User: The target is a carrier domain-containing protein from an Acidobacteriota bacterium.

Target sequence: MSSIEMVEDIKRLIIELKPEVAGKVNDEARLQSEIGLTSVEIIDLVIAAEDEFEIEIPDDDTGELMDATVLDLALRVKSLISV

Starting nanobody, numbered sequentially along the chain: QVQLQESGGGLVQAGGSLRLSCAASERKRSINVMGWFRQGPGKEREFAAAITWRIGITYYADSVKGRFTISRDNDKNTVYLQMNSLKPDDTAVYYCAAGRYAADDLYSKPGNYDYWGQGTQVTVSS

Computed backbone of the complex, before any changes:
């Protein structure tokens, strides 16, 4: 799975969770400070990604991901998908 | 399969306190919200309190704010509901529940929760 494909999947998950932020979602947008997701919404996003890609995102990473970019999240998710 | 076991219910006089516990049989990563619901005589089940597992955000129904405190112990897979200043209107069966999502008021909706305990009776005498 390419990084481009993963970024598009993450964008889709964000928009499914909070359709009203669709216009703010781009690769370099920060989840909290730019897109405006709350901490609870970001945790729900993490859980949705874990379920979709059958991965476990470490709790330590969750803190780092709170105001990460969409791209940062996508790359972390991709790194956890082992072959 | 996650099993939830409530404890700590009982009979208490108005103004008294009780502490409810809800132990989960295992830690499941998809569970991120634990909630307490209650059903009084002749009433529908209503939201009382919830806590998110990963970051500890708490929510309360207006009717219990300032009197009830929800907390968690990650090591024991257990949530607690400290109930102070109890009133006869708090008389209900209290149910522990566990679910996946908390955003967009999902924490308050019974349909969001996949696992339910058997319930514990709390009776507040006047």
């Amino acid at each position: 799975m390419s990084s481009i494909e993963m970024v598009e999947d993450i964008k889709r998950l964000i928009i499914e969770l909070k359709p009203e932020v669709a216009g703010k979602v781009n690769d370099e947008a920060r989840l909290q400070s730019e897109i405006g997701l709350t901490s609870v919404e970001i945790i729900d996003l993490v859980i949705a990604a874990e379920d979709e890609f059958e991965i476990e995102i470490p709790d330590d990473d969750t803190g780092e991901l709170m105001d990460a970019t969409v791209l940062d999240l996508a790359l972390r998710v991709k790194s956890l998908i082992s072959v | 399969q996650v099993q939830l076991q409530e404890s700590g219910g009982g009979l208490v006089q108005a103004g008294g306190s009780l502490r409810l516990s809800c132990a989960a049989s295992e830690r499941k990563r998809s569970i991120n919200v634990m909630g307490w619901f209650r059903q009084g005589p002749g009433k529908e089940r209503e939201f009382a309190a919830a806590i998110t597992w990963r970051i500890g955000i708490t929510y309360y129904a207006d009717s219990v704010k300032g009197r009830f405190t929800i907390s968690r112990d990650n090591d024991k897979n257990t949530v607690y509901l400290q109930m102070n200043s109890l009133k006869p209107d708090d008389t209900a069966v209290y149910y522990c529940a566990a679910g996946r999502y908390a955003a967009d008021d999902l924490y308050s909706k019974p349909g969001n929760y996949d696992y339910w305990g058997q319930g514990t009776q709390v009776t507040v005498s006047s």

Expert: All structures and binding effects here are computed estimates that no experiment has checked.

User: What does Ile57→Arg/Tyr101→Phe do to the nanobody?

Expert: Its Ile57, in CDR2, rests on target Val40, and Tyr101, in CDR3, on target Asp44 and Ile47. Predicted affinity rises, and this candidate becomes the parent. Both replacements keep those contacts, though binder Arg100 leaves Ile47. The contacts don't explain the gain, and neither change can be credited alone.

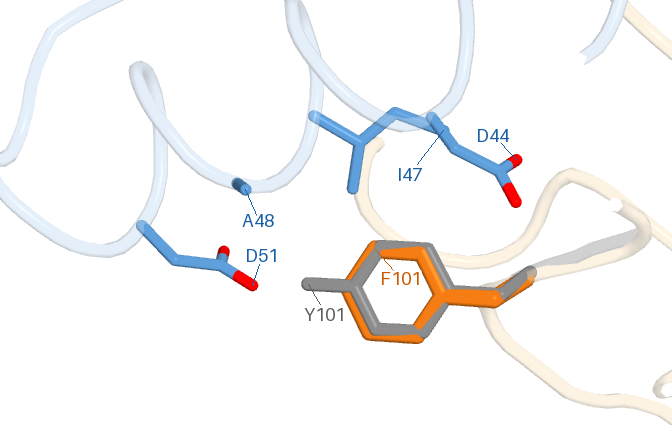
Tyr101→Phe beside target Asp44, Ile47, Ala48 and Asp51, with the old side chain gray, the new orange and the target blue. Each close-up shows one of several predicted models, with close polar atoms joined by dashes; the text goes by what most predictions agree on, which may be fewer bonds.

User: What about Arg29→Pro/Ala103→Ser?

Expert: Arg29, in CDR1, forms salt bridges with target Glu50 and Asp59, lies against Glu56 and hydrogen-bonds to the target's Ile57 backbone. Ala103, in CDR3, touches target Val40 and Glu41, and its backbone bonds to Asp44. Predicted affinity falls sharply, with no reliable binding pose. Proline cannot supply arginine's charge or hydrogen bonds, making it the likelier cause.

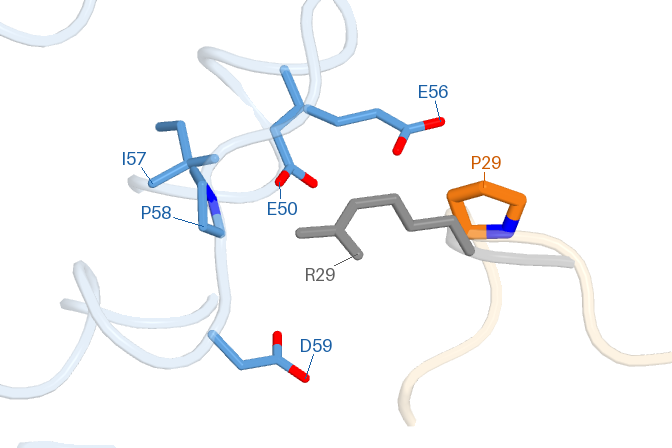
Arg29→Pro, overlaid on the parent's pose, near target Glu50, Glu56, Ile57 and Asp59.

User: And Ser30→Lys/Phe101→Gly?

Expert: Ser30, in CDR1, only grazes target Ile47 and Asp51, while Phe101 presses on Asp44 and Ile47. The pair is computed to be strongly unfavorable, and the complex becomes uncertain. Glycine removes the ring and may loosen the loop, though lysine could also contribute.

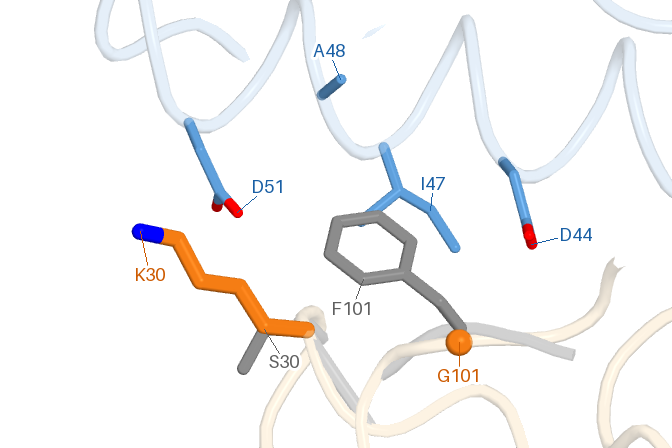
Ser30→Lys/Phe101→Gly, overlaid on the parent's pose, near target Asp44, Ile47, Ala48 and Asp51.

User: How does Arg54→Gln/Ile55→Leu fare in CDR2?

Expert: Arg54 lies across target Ile43 and Ile47 and pairs with Glu50; Ile55 covers target Ser39, Val40 and Ile43. This is predicted to be very harmful, and no dependable pose emerges. Glutamine gives up the salt bridge and leucine branches differently, so either might spoil the fit.

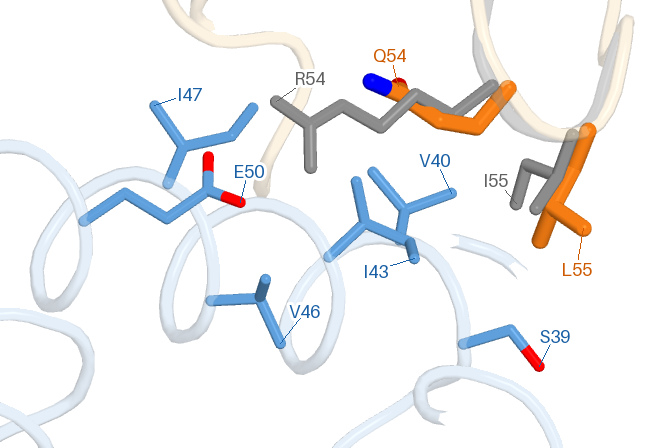
Arg54→Gln/Ile55→Leu, overlaid on the parent's pose, near target Ser39, Val40, Ile43, Ile47 and Glu50.

User: What happens with Thr52→Met?

Expert: Thr52, in CDR2, has no consistent contact with the target. Predicted affinity falls steeply, and the nanobody's placement is uncertain. Contacts don't account for this; perhaps the small threonine supports the loop's shape.

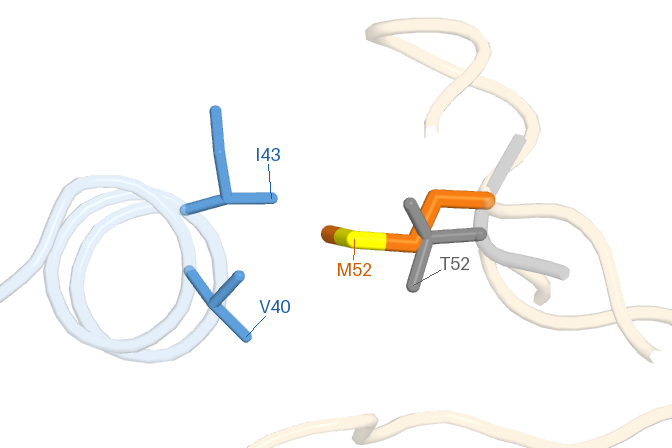
Thr52→Met near target Val40 and Ile43.

User: What about Arg57→Val/Ala103→Ser?

Expert: Arg57 touches target Val40, and Ala103 meets Val40, Glu41 and, through its backbone, Asp44. The pair is computed to be favorable and becomes the parent. Val57 stays on Val40. Ser103 keeps Glu41 and the backbone bond, and adds a hydrogen bond to Asp44. A small hydroxyl plausibly suits that carboxylate, though valine may share the credit. This also points to proline as the earlier problem.

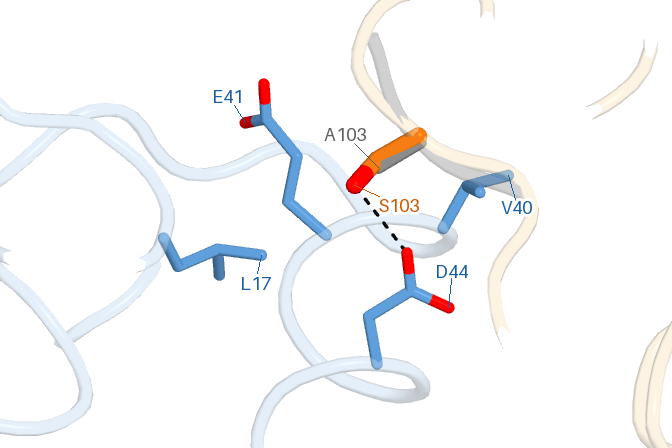
Ala103→Ser beside target Leu17, Val40, Glu41 and Asp44.

User: And Arg29→Pro/Phe101→Gly?

Expert: Arg29 bridges target Glu50 and Asp59, and Phe101 now covers target Asp44, Ile47 and Ala48. Predicted affinity falls dramatically, leaving no trustworthy pose. Losing both a charged anchor and a packing ring probably costs too much.

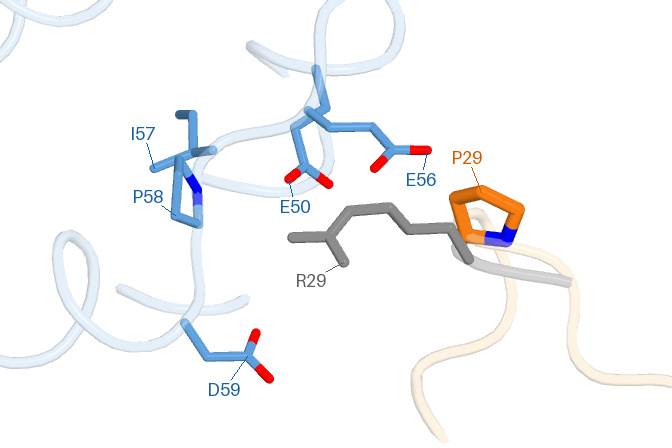
Arg29→Pro, overlaid on the parent's pose, near target Glu50, Glu56, Ile57 and Asp59.

User: What does Arg100→Leu do?

Expert: Arg100, in CDR3, forms a salt bridge with target Asp51. The change is predicted to be very harmful. Leucine merely brushes Asp44 and Ile47, which suggests that this position's value lies in its charge pairing.

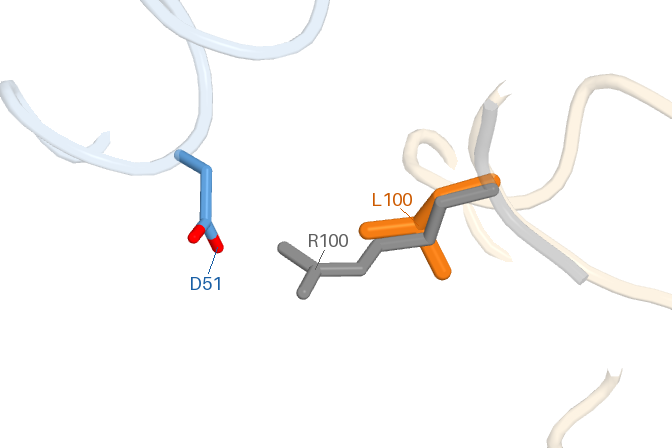
Arg100→Leu near target Asp51.

User: How about Arg100→Phe/Ser103→Asn?

Expert: Arg100 pairs with target Asp51, while Ser103 touches Glu41 and bonds to Asp44. The combination is computed to be highly unfavorable, with no settled pose. Phenylalanine, like leucine, cannot make the salt bridge, and the larger asparagine may add crowding.

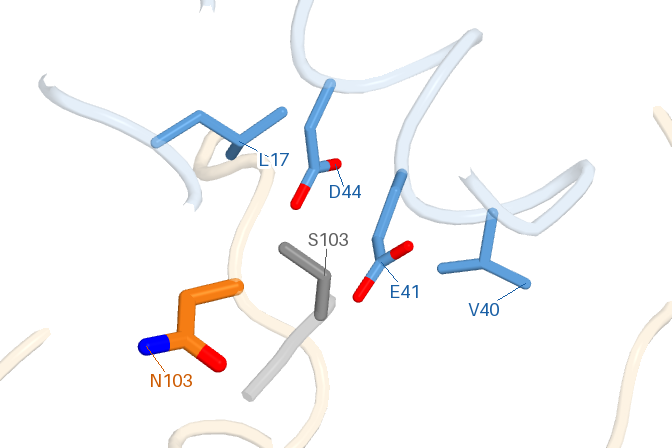
Ser103→Asn, overlaid on the parent's pose, near target Leu17, Val40, Glu41 and Asp44.

User: And Ser103→Thr?

Expert: Ser103 sits against target Glu41 and makes its hydrogen bonds to Asp44. Predicted affinity falls, though less severely than with the previous candidate. Threonine keeps those bonds and packs against Val40, Glu41 and Asp44, so lost contacts aren't the explanation. Its extra methyl may strain a tight spot.

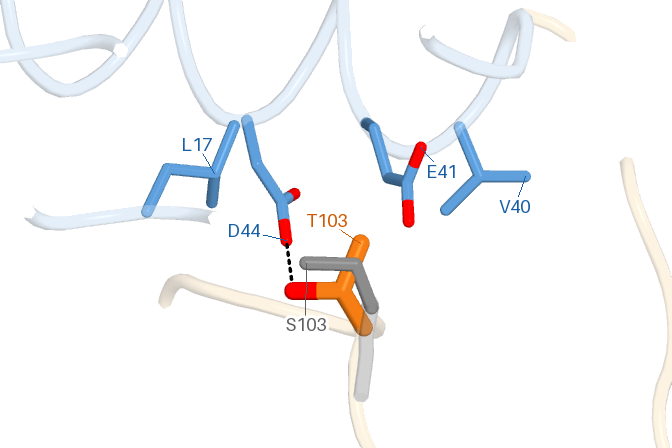
Ser103→Thr beside target Leu17, Val40, Glu41 and Asp44.

User: What comes of Asn32→Thr/Ile55→Arg?

Expert: Asn32, in CDR1, leans on target Ile47, and Ile55 on Ser39, Val40 and Ile43. Together the changes are predicted to be severely harmful, and the binding mode is unclear. A long charged arginine probably suits that largely nonpolar patch poorly, but threonine's part is unknown.

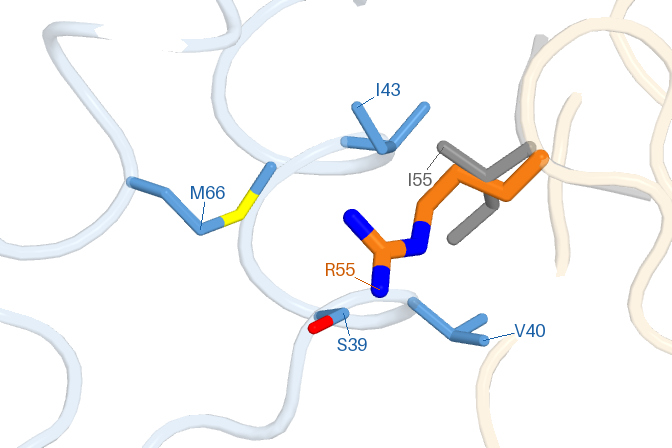
Ile55→Arg, overlaid on the parent's pose, near target Ser39, Val40, Ile43 and Met66.

User: What about Arg54→Ile?

Expert: Arg54 spans target Ile43 and Ile47 and reaches Glu50. Predicted affinity falls a long way. Isoleucine retains only Ile43. Arginine apparently does two jobs, laying its carbon chain on the isoleucines and offering its charged tip to the glutamate.

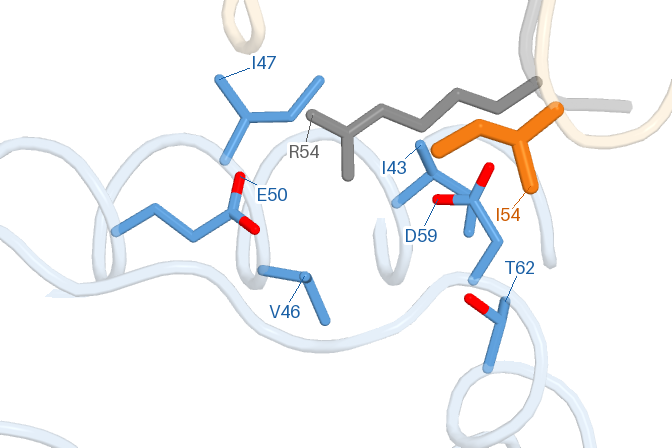
Arg54→Ile near target Ile43, Val46, Ile47 and Glu50.

User: And Arg54→Lys/Tyr59→His?

Expert: Arg54 has those same contacts, and Tyr59, in CDR2, just skims target Val40. The pair is computed to be strongly unfavorable, without a credible pose. Lysine keeps the charge but lacks arginine's reach and flat, hydrogen-bonding tip. That may matter, although histidine could be responsible too.

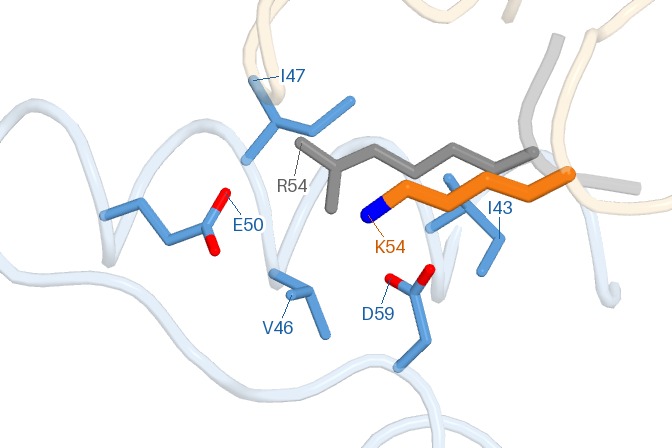
Arg54→Lys near target Ile43, Val46, Ile47 and Glu50.

User: How does Phe101→Arg fare?

Expert: Phe101 lies over target Asp44, Ile47 and Ala48. Predicted affinity falls sharply. Arginine keeps touching Asp44 and gains a salt bridge to it, but loses Ile47 and Ala48. Even on this acidic target, covering nonpolar surface here seems worth more than another charge pair.

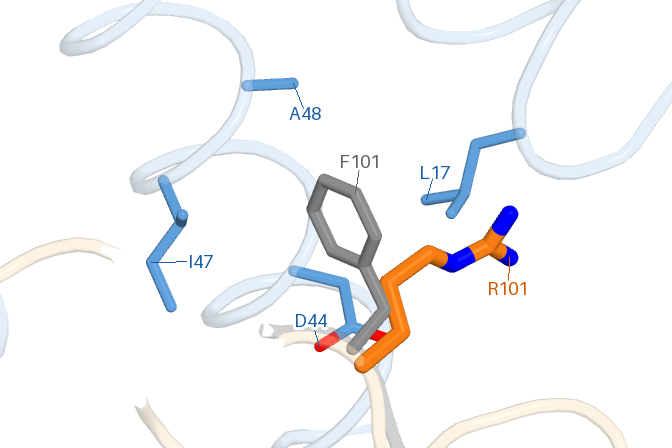
Phe101→Arg near target Leu17, Asp44, Ile47 and Ala48.

User: What about Arg29→Pro/Phe101→Tyr?

Expert: Arg29 engages target Glu50, Glu56, Ile57 and Asp59, and Phe101 covers Asp44, Ile47 and Ala48. This is predicted to be very harmful. Proline keeps only Glu56, tyrosine misses Ala48, and binder Arg54 slips off Ile47. Binder Arg27 picks up a salt bridge to Asp59, apparently too little compensation. Since the starting design has Tyr101, proline is the stronger suspect.

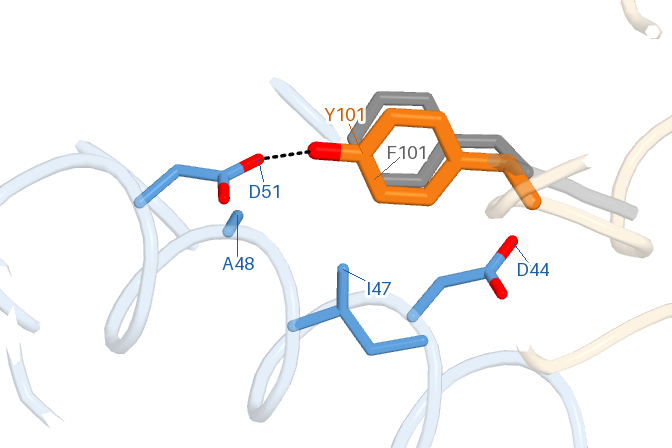
Phe101→Tyr beside target Asp44, Ile47, Ala48 and Asp51.

User: And Asn32→Ala/Phe101→Met?

Expert: Both original residues touch target Ile47, with Phe101 also on Asp44 and Ala48. The candidate is computed to be highly unfavorable. Alanine hardly reaches Asp44 or Ile47, and methionine contacts only Asp44. Uncovering Ile47 from both positions is a likely reason.

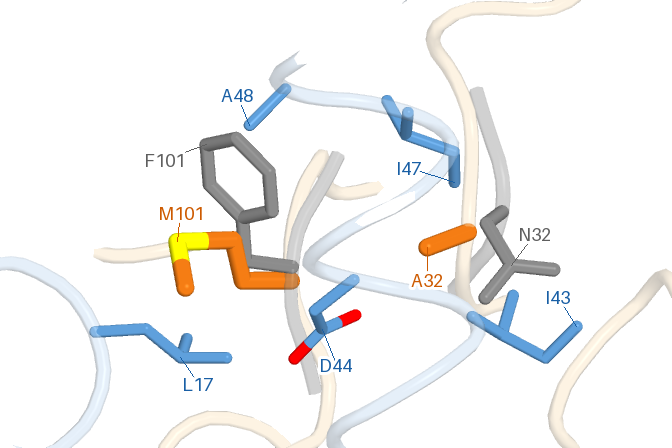
Asn32→Ala/Phe101→Met near target Ile43, Asp44, Ile47 and Ala48.

User: What does Arg29→Asn/Asn32→Ile do?

Expert: Arg29 ties CDR1 to target Glu50, Asp59 and the Ile57 backbone, while Asn32 rests on Ile47. Predicted affinity falls steeply, and the pose is unreliable. A short, neutral asparagine cannot replace the salt bridges, which may be explanation enough, though isoleucine's effect isn't isolated.

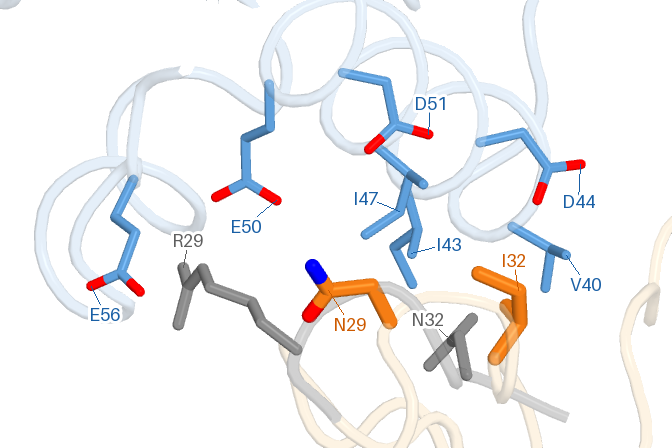
Arg29→Asn/Asn32→Ile near target Ile47, Glu50, Asp51 and Glu56.

User: How about Leu106→Arg?

Expert: Leu106, in CDR3, makes no lasting contact with the target. The change is predicted to be helpful, and this candidate becomes the parent. Arginine hydrogen-bonds to the backbone of target Leu17, probably extending the interface without sacrificing an existing contact. Its charge may also suit the acidic surroundings.

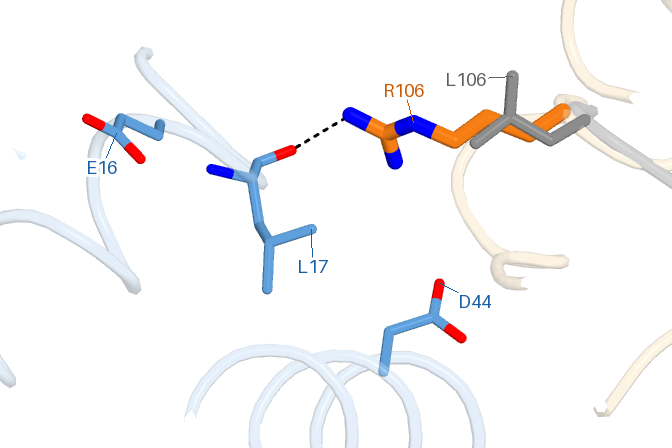
Leu106→Arg near target Glu16, Leu17 and Asp44.

User: And Arg100→Leu on this parent?

Expert: Arg100 still pairs with target Asp51. The change is again computed to be strongly unfavorable. Leucine now settles against Ile47, but the salt bridge is gone and binder Arg29 stops packing against Glu50. The added nonpolar contact seems a poor substitute for the charge pair.

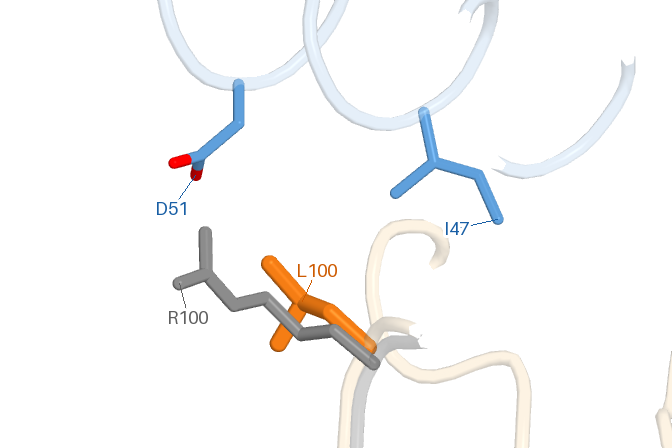
Arg100→Leu near target Ile47 and Asp51.

User: Which design comes out best overall?

Expert: The one carrying Ile57→Val/Tyr101→Phe/Ala103→Ser/Leu106→Arg. Its predicted affinity is far above the starting design's, although the modeled interface is only moderately certain.

Its sequence: QVQLQESGGGLVQAGGSLRLSCAASERKRSINVMGWFRQGPGKEREFAAAITWRIGVTYYADSVKGRFTISRDNDKNTVYLQMNSLKPDDTAVYYCAAGRFASDDRYSKPGNYDYWGQGTQVTVSS

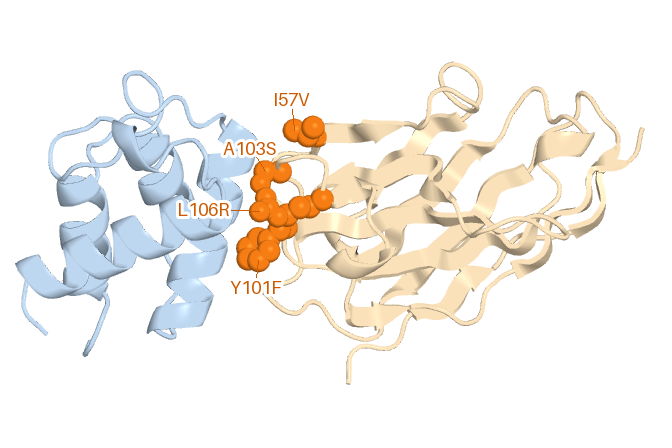
The whole final complex, with the target pale blue, the nanobody pale orange and side chains that differ from the start as orange spheres.

User: What does this target want from a binder?

Expert: The predictions favor covering the nonpolar helical surface around target Ile43 and Ile47 while pairing with the acids beside it. Binder Arg54 and Arg100 have the clearest support, bridging target Glu50 and Asp51 respectively. Arg29 also reaches Glu50 and the target's Ile57 backbone, though it is only ever replaced alongside another change.

For packing, they favor an aromatic ring at binder position 101, with phenylalanine covering target Asp44, Ile47 and Ala48, along with Ile55 on target Ser39 and Ile43, and Asn32 on Ile47. Target Asp44 takes hydrogen bonds from binder Ala102's backbone and from the small Ser103. At the edge, a long donor such as binder Arg106 can reach the target's Leu17 backbone.

The predictions argue against neutralizing the anchoring arginines, trading the ring at 101 for a charged or flexible side chain, and enlarging Ser103 or Thr52. Added positive charge appears useful where it gains a contact, but not where it displaces nonpolar packing.